# Minibinder substitutions against a Roadblock/LC7 domain protein

The binder covers a largely hydrophobic helical face and the neighboring β-strand edge of a Roadblock/LC7 domain-containing protein from Candidatus Sysuiplasma superficiale. It is a 74-residue minibinder with one strand, which pairs with that edge, and three helices.

Target sequence: MAEGKTTNRKAEEKTLDRIVADAQLSSCSIVSKTGLLVAADSESTQKKETFAAMSAIVFSAAEALKNDVRDGKVTNIIASFESNRIIFVPINQNYILVGITKETGSESRSLKGMEEGASRLRKEAPWLN

Starting binder sequence: MIRIDLTKKDIEEAKKTAEKFLKKHPKSPYAKAFRDFEEDYEEDGDDPFDDPPGAILFAAAYALLAKLYKKLNS

Predicted complex (target, then binder):
Amino acid sequence: MAEGKTTNRKAEEKTLDRIVADAQLSSCSIVSKTGLLVAADSESTQKKETFAAMSAIVFSAAEALKNDVRDGKVTNIIASFESNRIIFVPINQNYILVGITKETGSESRSLKGMEEGASRLRKEAPWLN
Amino acid sequence: MIRIDLTKKDIEEAKKTAEKFLKKHPKSPYAKAFRDFEEDYEEDGDDPFDDPPGAILFAAAYALLAKLYKKLNS
Repeated sequence: MAEGKTTNRKAEEKTLDRIVADAQLSSCSIVSKTGLLVAADSESTQKKETFAAMSAIVFSAAEALKNDVRDGKVTNIIASFESNRIIFVPINQNYILVGITKETGSESRSLKGMEEGASRLRKEAPWLN
Repeated sequence: MIRIDLTKKDIEEAKKTAEKFLKKHPKSPYAKAFRDFEEDYEEDGDDPFDDPPGAILFAAAYALLAKLYKKLNS
């Protein structure tokens, strides 16, 4: 029985729901840098697996474009189109927190909430390492 | 921090450039991810740009891939 996995996904789902509320997001998920969906908030819609794969591609392209990747670390990514923003925050070397803002949300509050959420995930979900 | 602020025109231009890259590298992980994501929408008869979460993700992906392609060919 994969109790830890099943139990942790439900716990991660609740943590993601909390991040969604705190960061004024419409959705939030944890994605591996290899493109696998780890967890999503409880209200996430269809196409979650291909969304995760594409999210990893965005992050990979950002790493390849550069910036200073000497330490191999990519900072946060924010993209906007019309009334929406998508925010990527690295959780650790293997996982990314991906959130989509509400149209009425504050970008700075969303980013801060996601950064705090990523920090909480690092502490509360050690198997993400 | 990387910031990408996109208009509809930016996405149309980025899409053209990104598609050149994807056509040149059809077996790359980039091309597979785009194909799979597009196929999910096509199978349902949907347009990803009518779905705000999909639209912003496609826009970000096209923009970054277009920038990467231009960097590699400059």

All structures and binding effects here are computed rather than measured. Each step makes substitutions in the working design, the best binder so far, and is compared with it.

## Step 1: A59E

With A59E on the binder, predicted affinity falls sharply. Alanine on helix 3 lies against target F81, and glutamate keeps that contact, probably at the cost of crowding a charge against a nonpolar ring. Binder I2 and I56 also lose target I77 and A79, respectively, and new contacts with target Q46 do not compensate. Alanine stays.

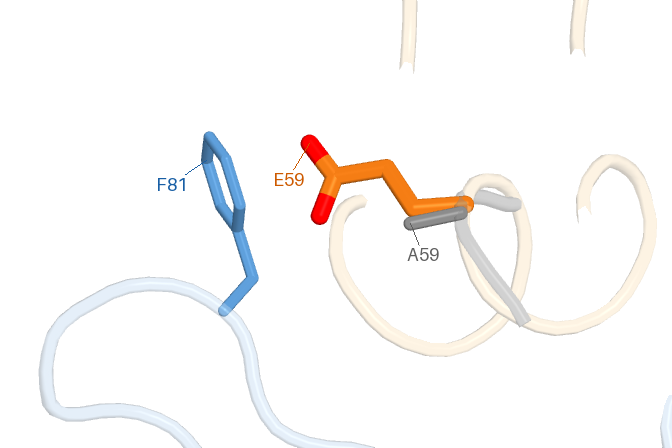
A59E beside target F81, with the old side chain gray, the new one orange and target residues blue. Only one of the repeated predictions is pictured each time, with dashes for its possible hydrogen bonds; the text follows the consensus of the predictions, so the two can differ.

## Step 2: F37N, D44H and K71I

The modelled effect of F37N, D44H and K71I on binding is strongly negative. F37 covers target T50, F51 and M54, while the smaller, polar asparagine misses F51. H44 gives up the salt bridge to target K47, and I71 trades packing and a hydrogen bond at target L65 for contact with D68. Any of these losses could contribute, and all three substitutions are dropped.

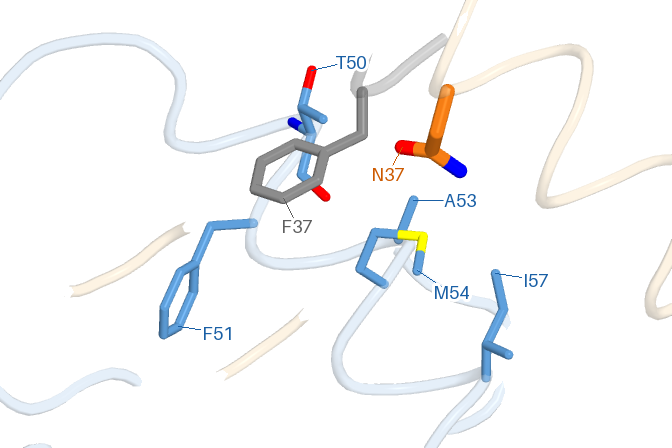
F37N with target T50, F51, M54 and their neighbors.

## Step 3: I56V

I56V is predicted to improve binding. Valine on helix 3 keeps target S80, F81 and I86, leaves A79, and reaches N84 and R85. Binder P53 gains target F51, while binder A60 loses target V58. Removing one carbon may let the helix settle better against the sheet while staying hydrophobic. V56 joins the working design.

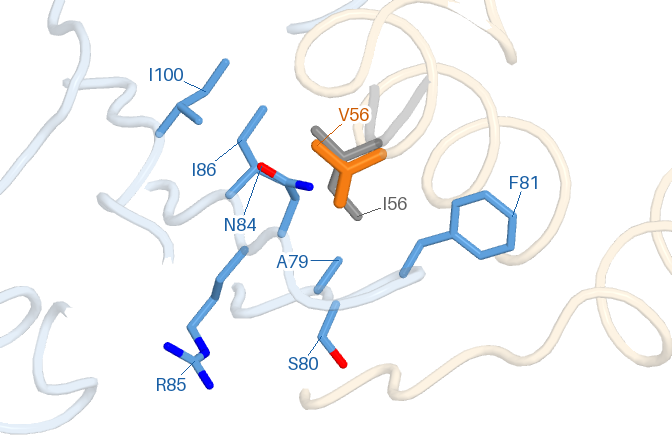
I56V among target A79, S80, F81, N84, R85 and I86.

## Step 4: P29K, D36A and F58I

P29K, D36A and F58I together make a tighter binder in the prediction. Proline only grazes target I57, whereas lysine lays its chain against it and hydrogen-bonds to S60. Position 36 stays marginal to target T50, and I58 loses phenylalanine's contact with target M54. Binder A33 and F34 gain target A53 and I57, respectively. Better seating of helix 2 is plausible, though no single substitution can be credited. All three are carried forward.

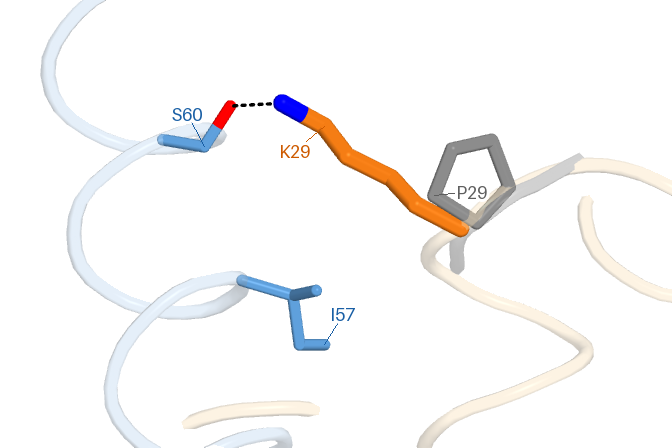
P29K next to target I57 and S60.

## Step 5: I11A, R35K and P53A

With I11A, R35K and P53A, computed affinity roughly matches the working design. Position 11 still touches target F81 as alanine, and neither side chain at 35 has a lasting target contact. A53 meets target F51 in place of proline's Q46 and I100, perhaps an even exchange. None is kept.

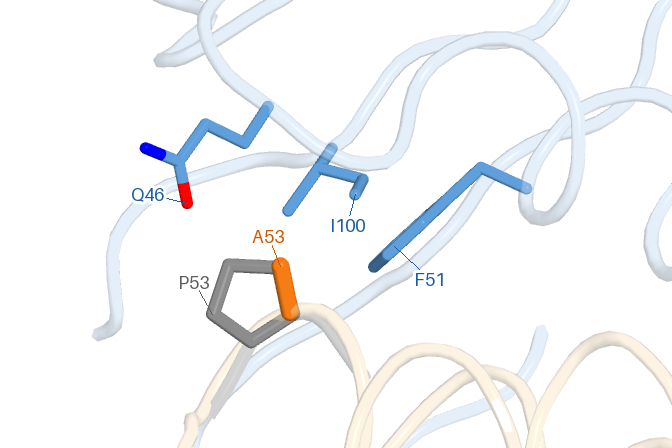
P53A with target Q46, F51 and I100.

## Step 6: K67V

The predicted effect of K67V is negative. Both side chains rest on target L65, and binder F34 loses target I57, so the contacts explain little locally. Lysine's long chain may cover the leucine better, and β-branched valine is generally less comfortable in a helix. Lysine stays.

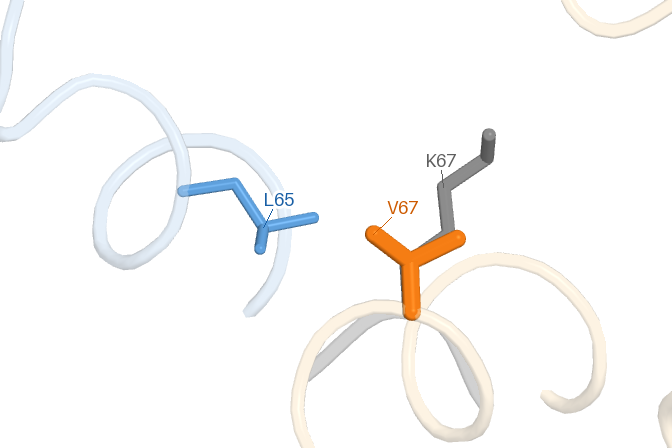
K67V against target L65.

## Step 7: M1Q, R3M and L6T

M1Q, R3M and L6T are expected to make little difference to binding. Q1 loses target I78 but hydrogen-bonds to N76, and M3 forfeits the salt bridge to target E107. Backbone hydrogen bonds from positions 1 and 6 to target T75 and S80 survive, which may explain the tolerance. The working design is unchanged.

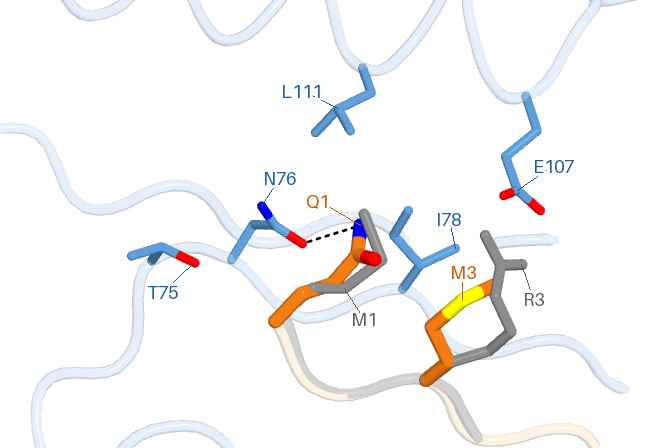
M1Q and R3M near target T75, N76, I78 and E107.

## Step 8: F37Q, D40K and A60M

F37Q, D40K and A60M give a far looser binder in the model. Q37 loses target F51, as asparagine did. K40 abandons aspartate's hydrogen bond to target T50 and packing on K47, and may repel that lysine. Methionine presses on target V58, A79 and F88 where alanine had little contact, possibly overfilling the space. The causes cannot be separated, and the set is discarded.

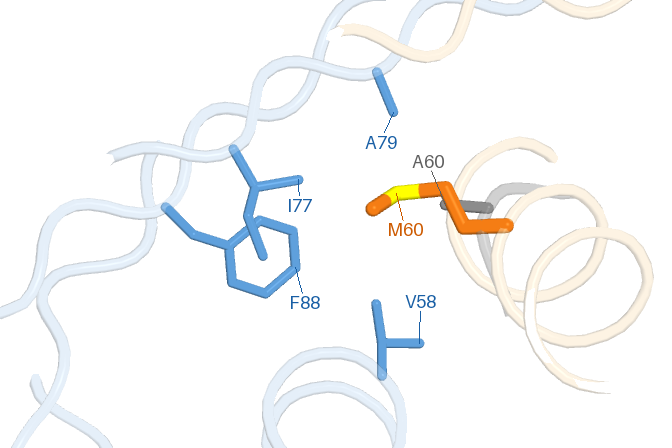
A60M among target V58, I77, A79 and F88.

## Step 9: I4V, D5N and F34L

Predicted affinity with I4V, D5N and F34L is about level with the working design. V4 preserves backbone pairing with target I78 and S80, and N5 still hydrogen-bonds to S80. L34 keeps target M54 but loses I57, perhaps offset as binder A33 and I58 gain M54. These conservative substitutions are not adopted.

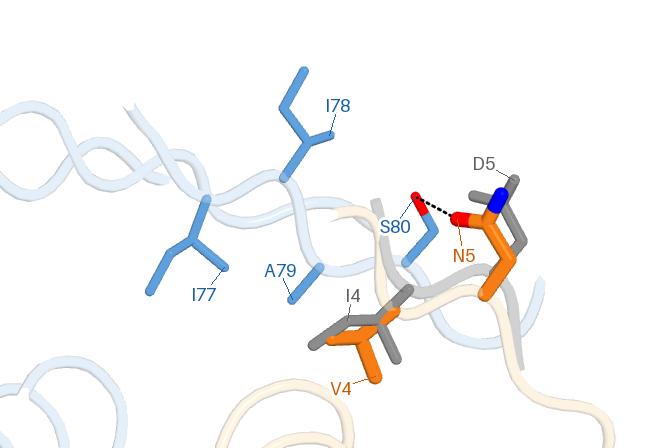
I4V and D5N along target I77, I78, A79 and S80.

## Step 10: I2V

The computed effect of I2V is neutral. Valine loses target A62 and V74 but retains K66, I77 and the backbone bonds to N76 and I78. Strand pairing seems to matter more than the extra reach. Isoleucine remains.

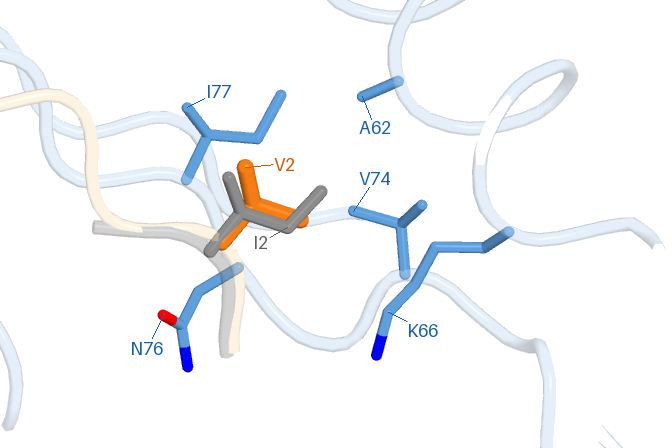
I2V with target A62, K66, V74, N76 and I77.

## Step 11: M1Q, V56L and L57I

M1Q, V56L and L57I leave predicted binding essentially unchanged. Q1 again swaps target I78 for a hydrogen bond to N76. L56 adds target R85 and I100, while I57 exchanges target I86 for S55 and F88, and binder F37 loses target F51. This pocket apparently accepts more than one aliphatic arrangement. Nothing is carried forward.

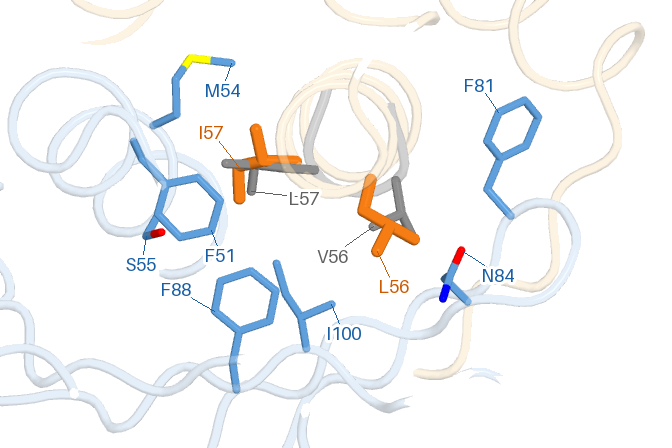
V56L and L57I among target F51, M54, S55, F81, F88 and I100.

## Step 12: T7I

T7I is expected to make the binder neither tighter nor looser. Both side chains at this loop position only brush target F81, so the added hydrophobic surface probably has little to bury against. Threonine stays.

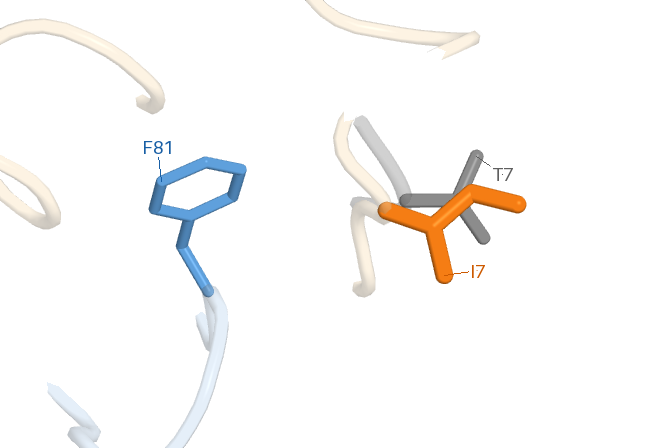
T7I near target F81.

## Step 13: K8R, A33V and D51S

With K8R, A33V and D51S, modelled affinity decreases. Arginine turns a glancing contact with target F81 into packing and adds a salt bridge to E82, while S51 loses a faint contact with target Q46. V33 adds target M54 to alanine's A53 and I57, but binder F34 loses I57. Extra bulk may disturb helix 2, though the contacts alone do not explain the decline. The set is dropped.

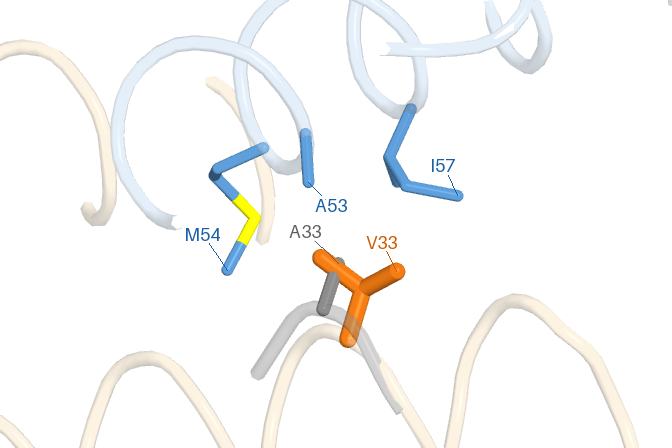
A33V against target A53, M54 and I57.

## Step 14: Y30F, D44G and K71R

The predicted effect of Y30F, D44G and K71R is negative. Without its hydroxyl, F30 cannot hydrogen-bond to target S60, and it also loses A61. Glycine removes the salt bridge to target K47 and may loosen helix 2. R71 pairs with target D68 but gives up lysine's hydrogen bonds to target N67 and the A64 and L65 backbone. The lost polar contacts plausibly outweigh that gain, and none is kept.

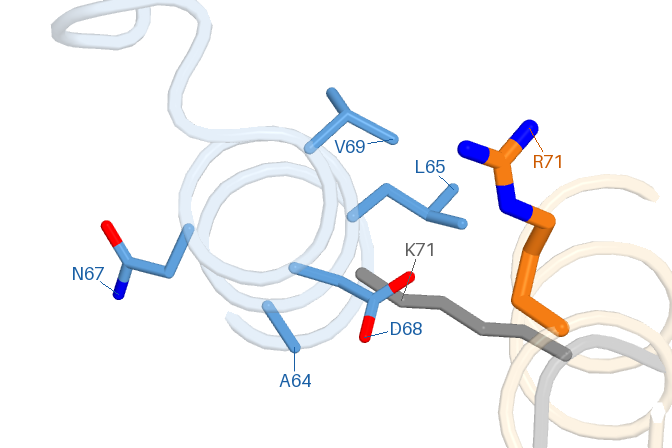
K71R with target A64, L65, N67 and D68.

## Step 15: T7Y, Y30T and F34Q

T7Y, Y30T and F34Q are predicted to impair binding. Y7, like threonine, merely skims target F81. T30 keeps target I57 but loses S60 and A61, Q34 keeps only target M54, and binder K29 loses its hydrogen bond to S60. Replacing two rings with polar side chains probably leaves this face poorly covered. The working design stands.

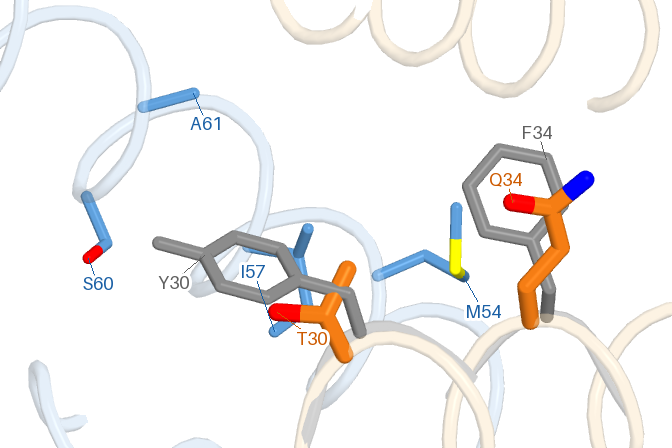
Y30T and F34Q facing target M54, I57, S60 and A61.

## Step 16: R3L

R3L gives a binder computed to be about as tight as the working design. Leucine replaces the salt bridge to target E107 with packing on I78, and binder D5 loses its hydrogen bond to target S80. As in step 7, that salt bridge appears dispensable. Arginine remains.

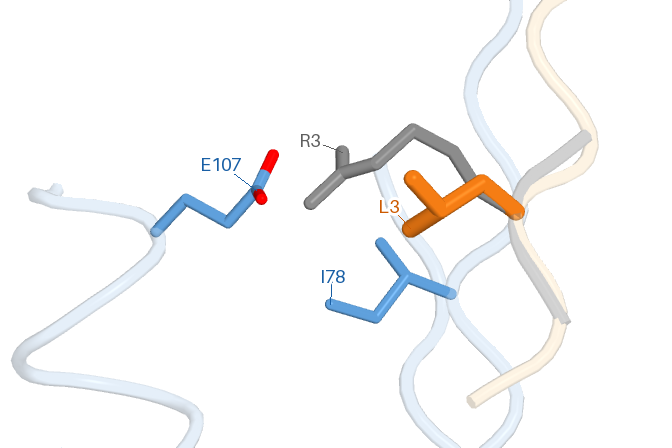
R3L near target I78 and E107.

## Step 17: A33K, F49M and K71R

With A33K, F49M and K71R, expected affinity drops. K33 still meets target A53 and I57, and M49 still meets target F81. R71 keeps packing on target L65 but again trades lysine's hydrogen bonds for the D68 salt bridge. Binder F34 and F37 lose target I57 and F51, respectively, possibly because the larger residue at 33 displaces helix 2. The set is not adopted.

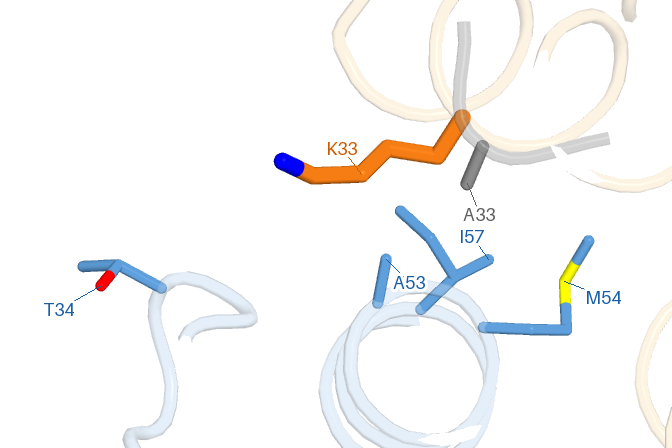
A33K with target T34, A53, M54 and I57.

## The resulting design

The best design comes from step 4 and carries P29K, D36A, I56V and F58I. It is predicted to bind far better than the start, with a confidently modelled interface.

Final binder sequence: MIRIDLTKKDIEEAKKTAEKFLKKHPKSKYAKAFRAFEEDYEEDGDDPFDDPPGAVLIAAAYALLAKLYKKLNS

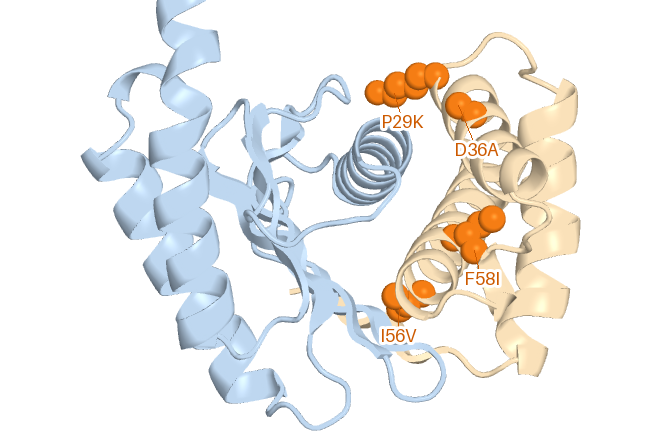
The final complex, with the target pale blue, the binder pale orange and side chains that differ from the start as orange spheres.

## What this target wants

The predictions favor a binder strand paired by its backbone with target N76, I78 and S80, with some freedom in its side chains. On helix 3 they favor alanine at 59 against target F81, aliphatic residues at 56 and 57, with valine preferred to isoleucine at 56, and lysine over valine at 67 beside target L65.

The remaining preferences come from combined substitutions and are less certain. Over target F51, M54 and I57, the predictions favor phenylalanine at binder position 37, a large hydrophobe at 34 and alanine at 33. Around that patch they favor K29 and Y30 for target S60, acidic residues at 40 and 44 near target K47, and K71 bonding to the backbone of target A64 and L65.

They argue against glutamate at 59, polar replacements for the helix 2 phenylalanines, and extra bulk at 33 or 60. More contacts or a new salt bridge do not by themselves mean tighter predicted binding.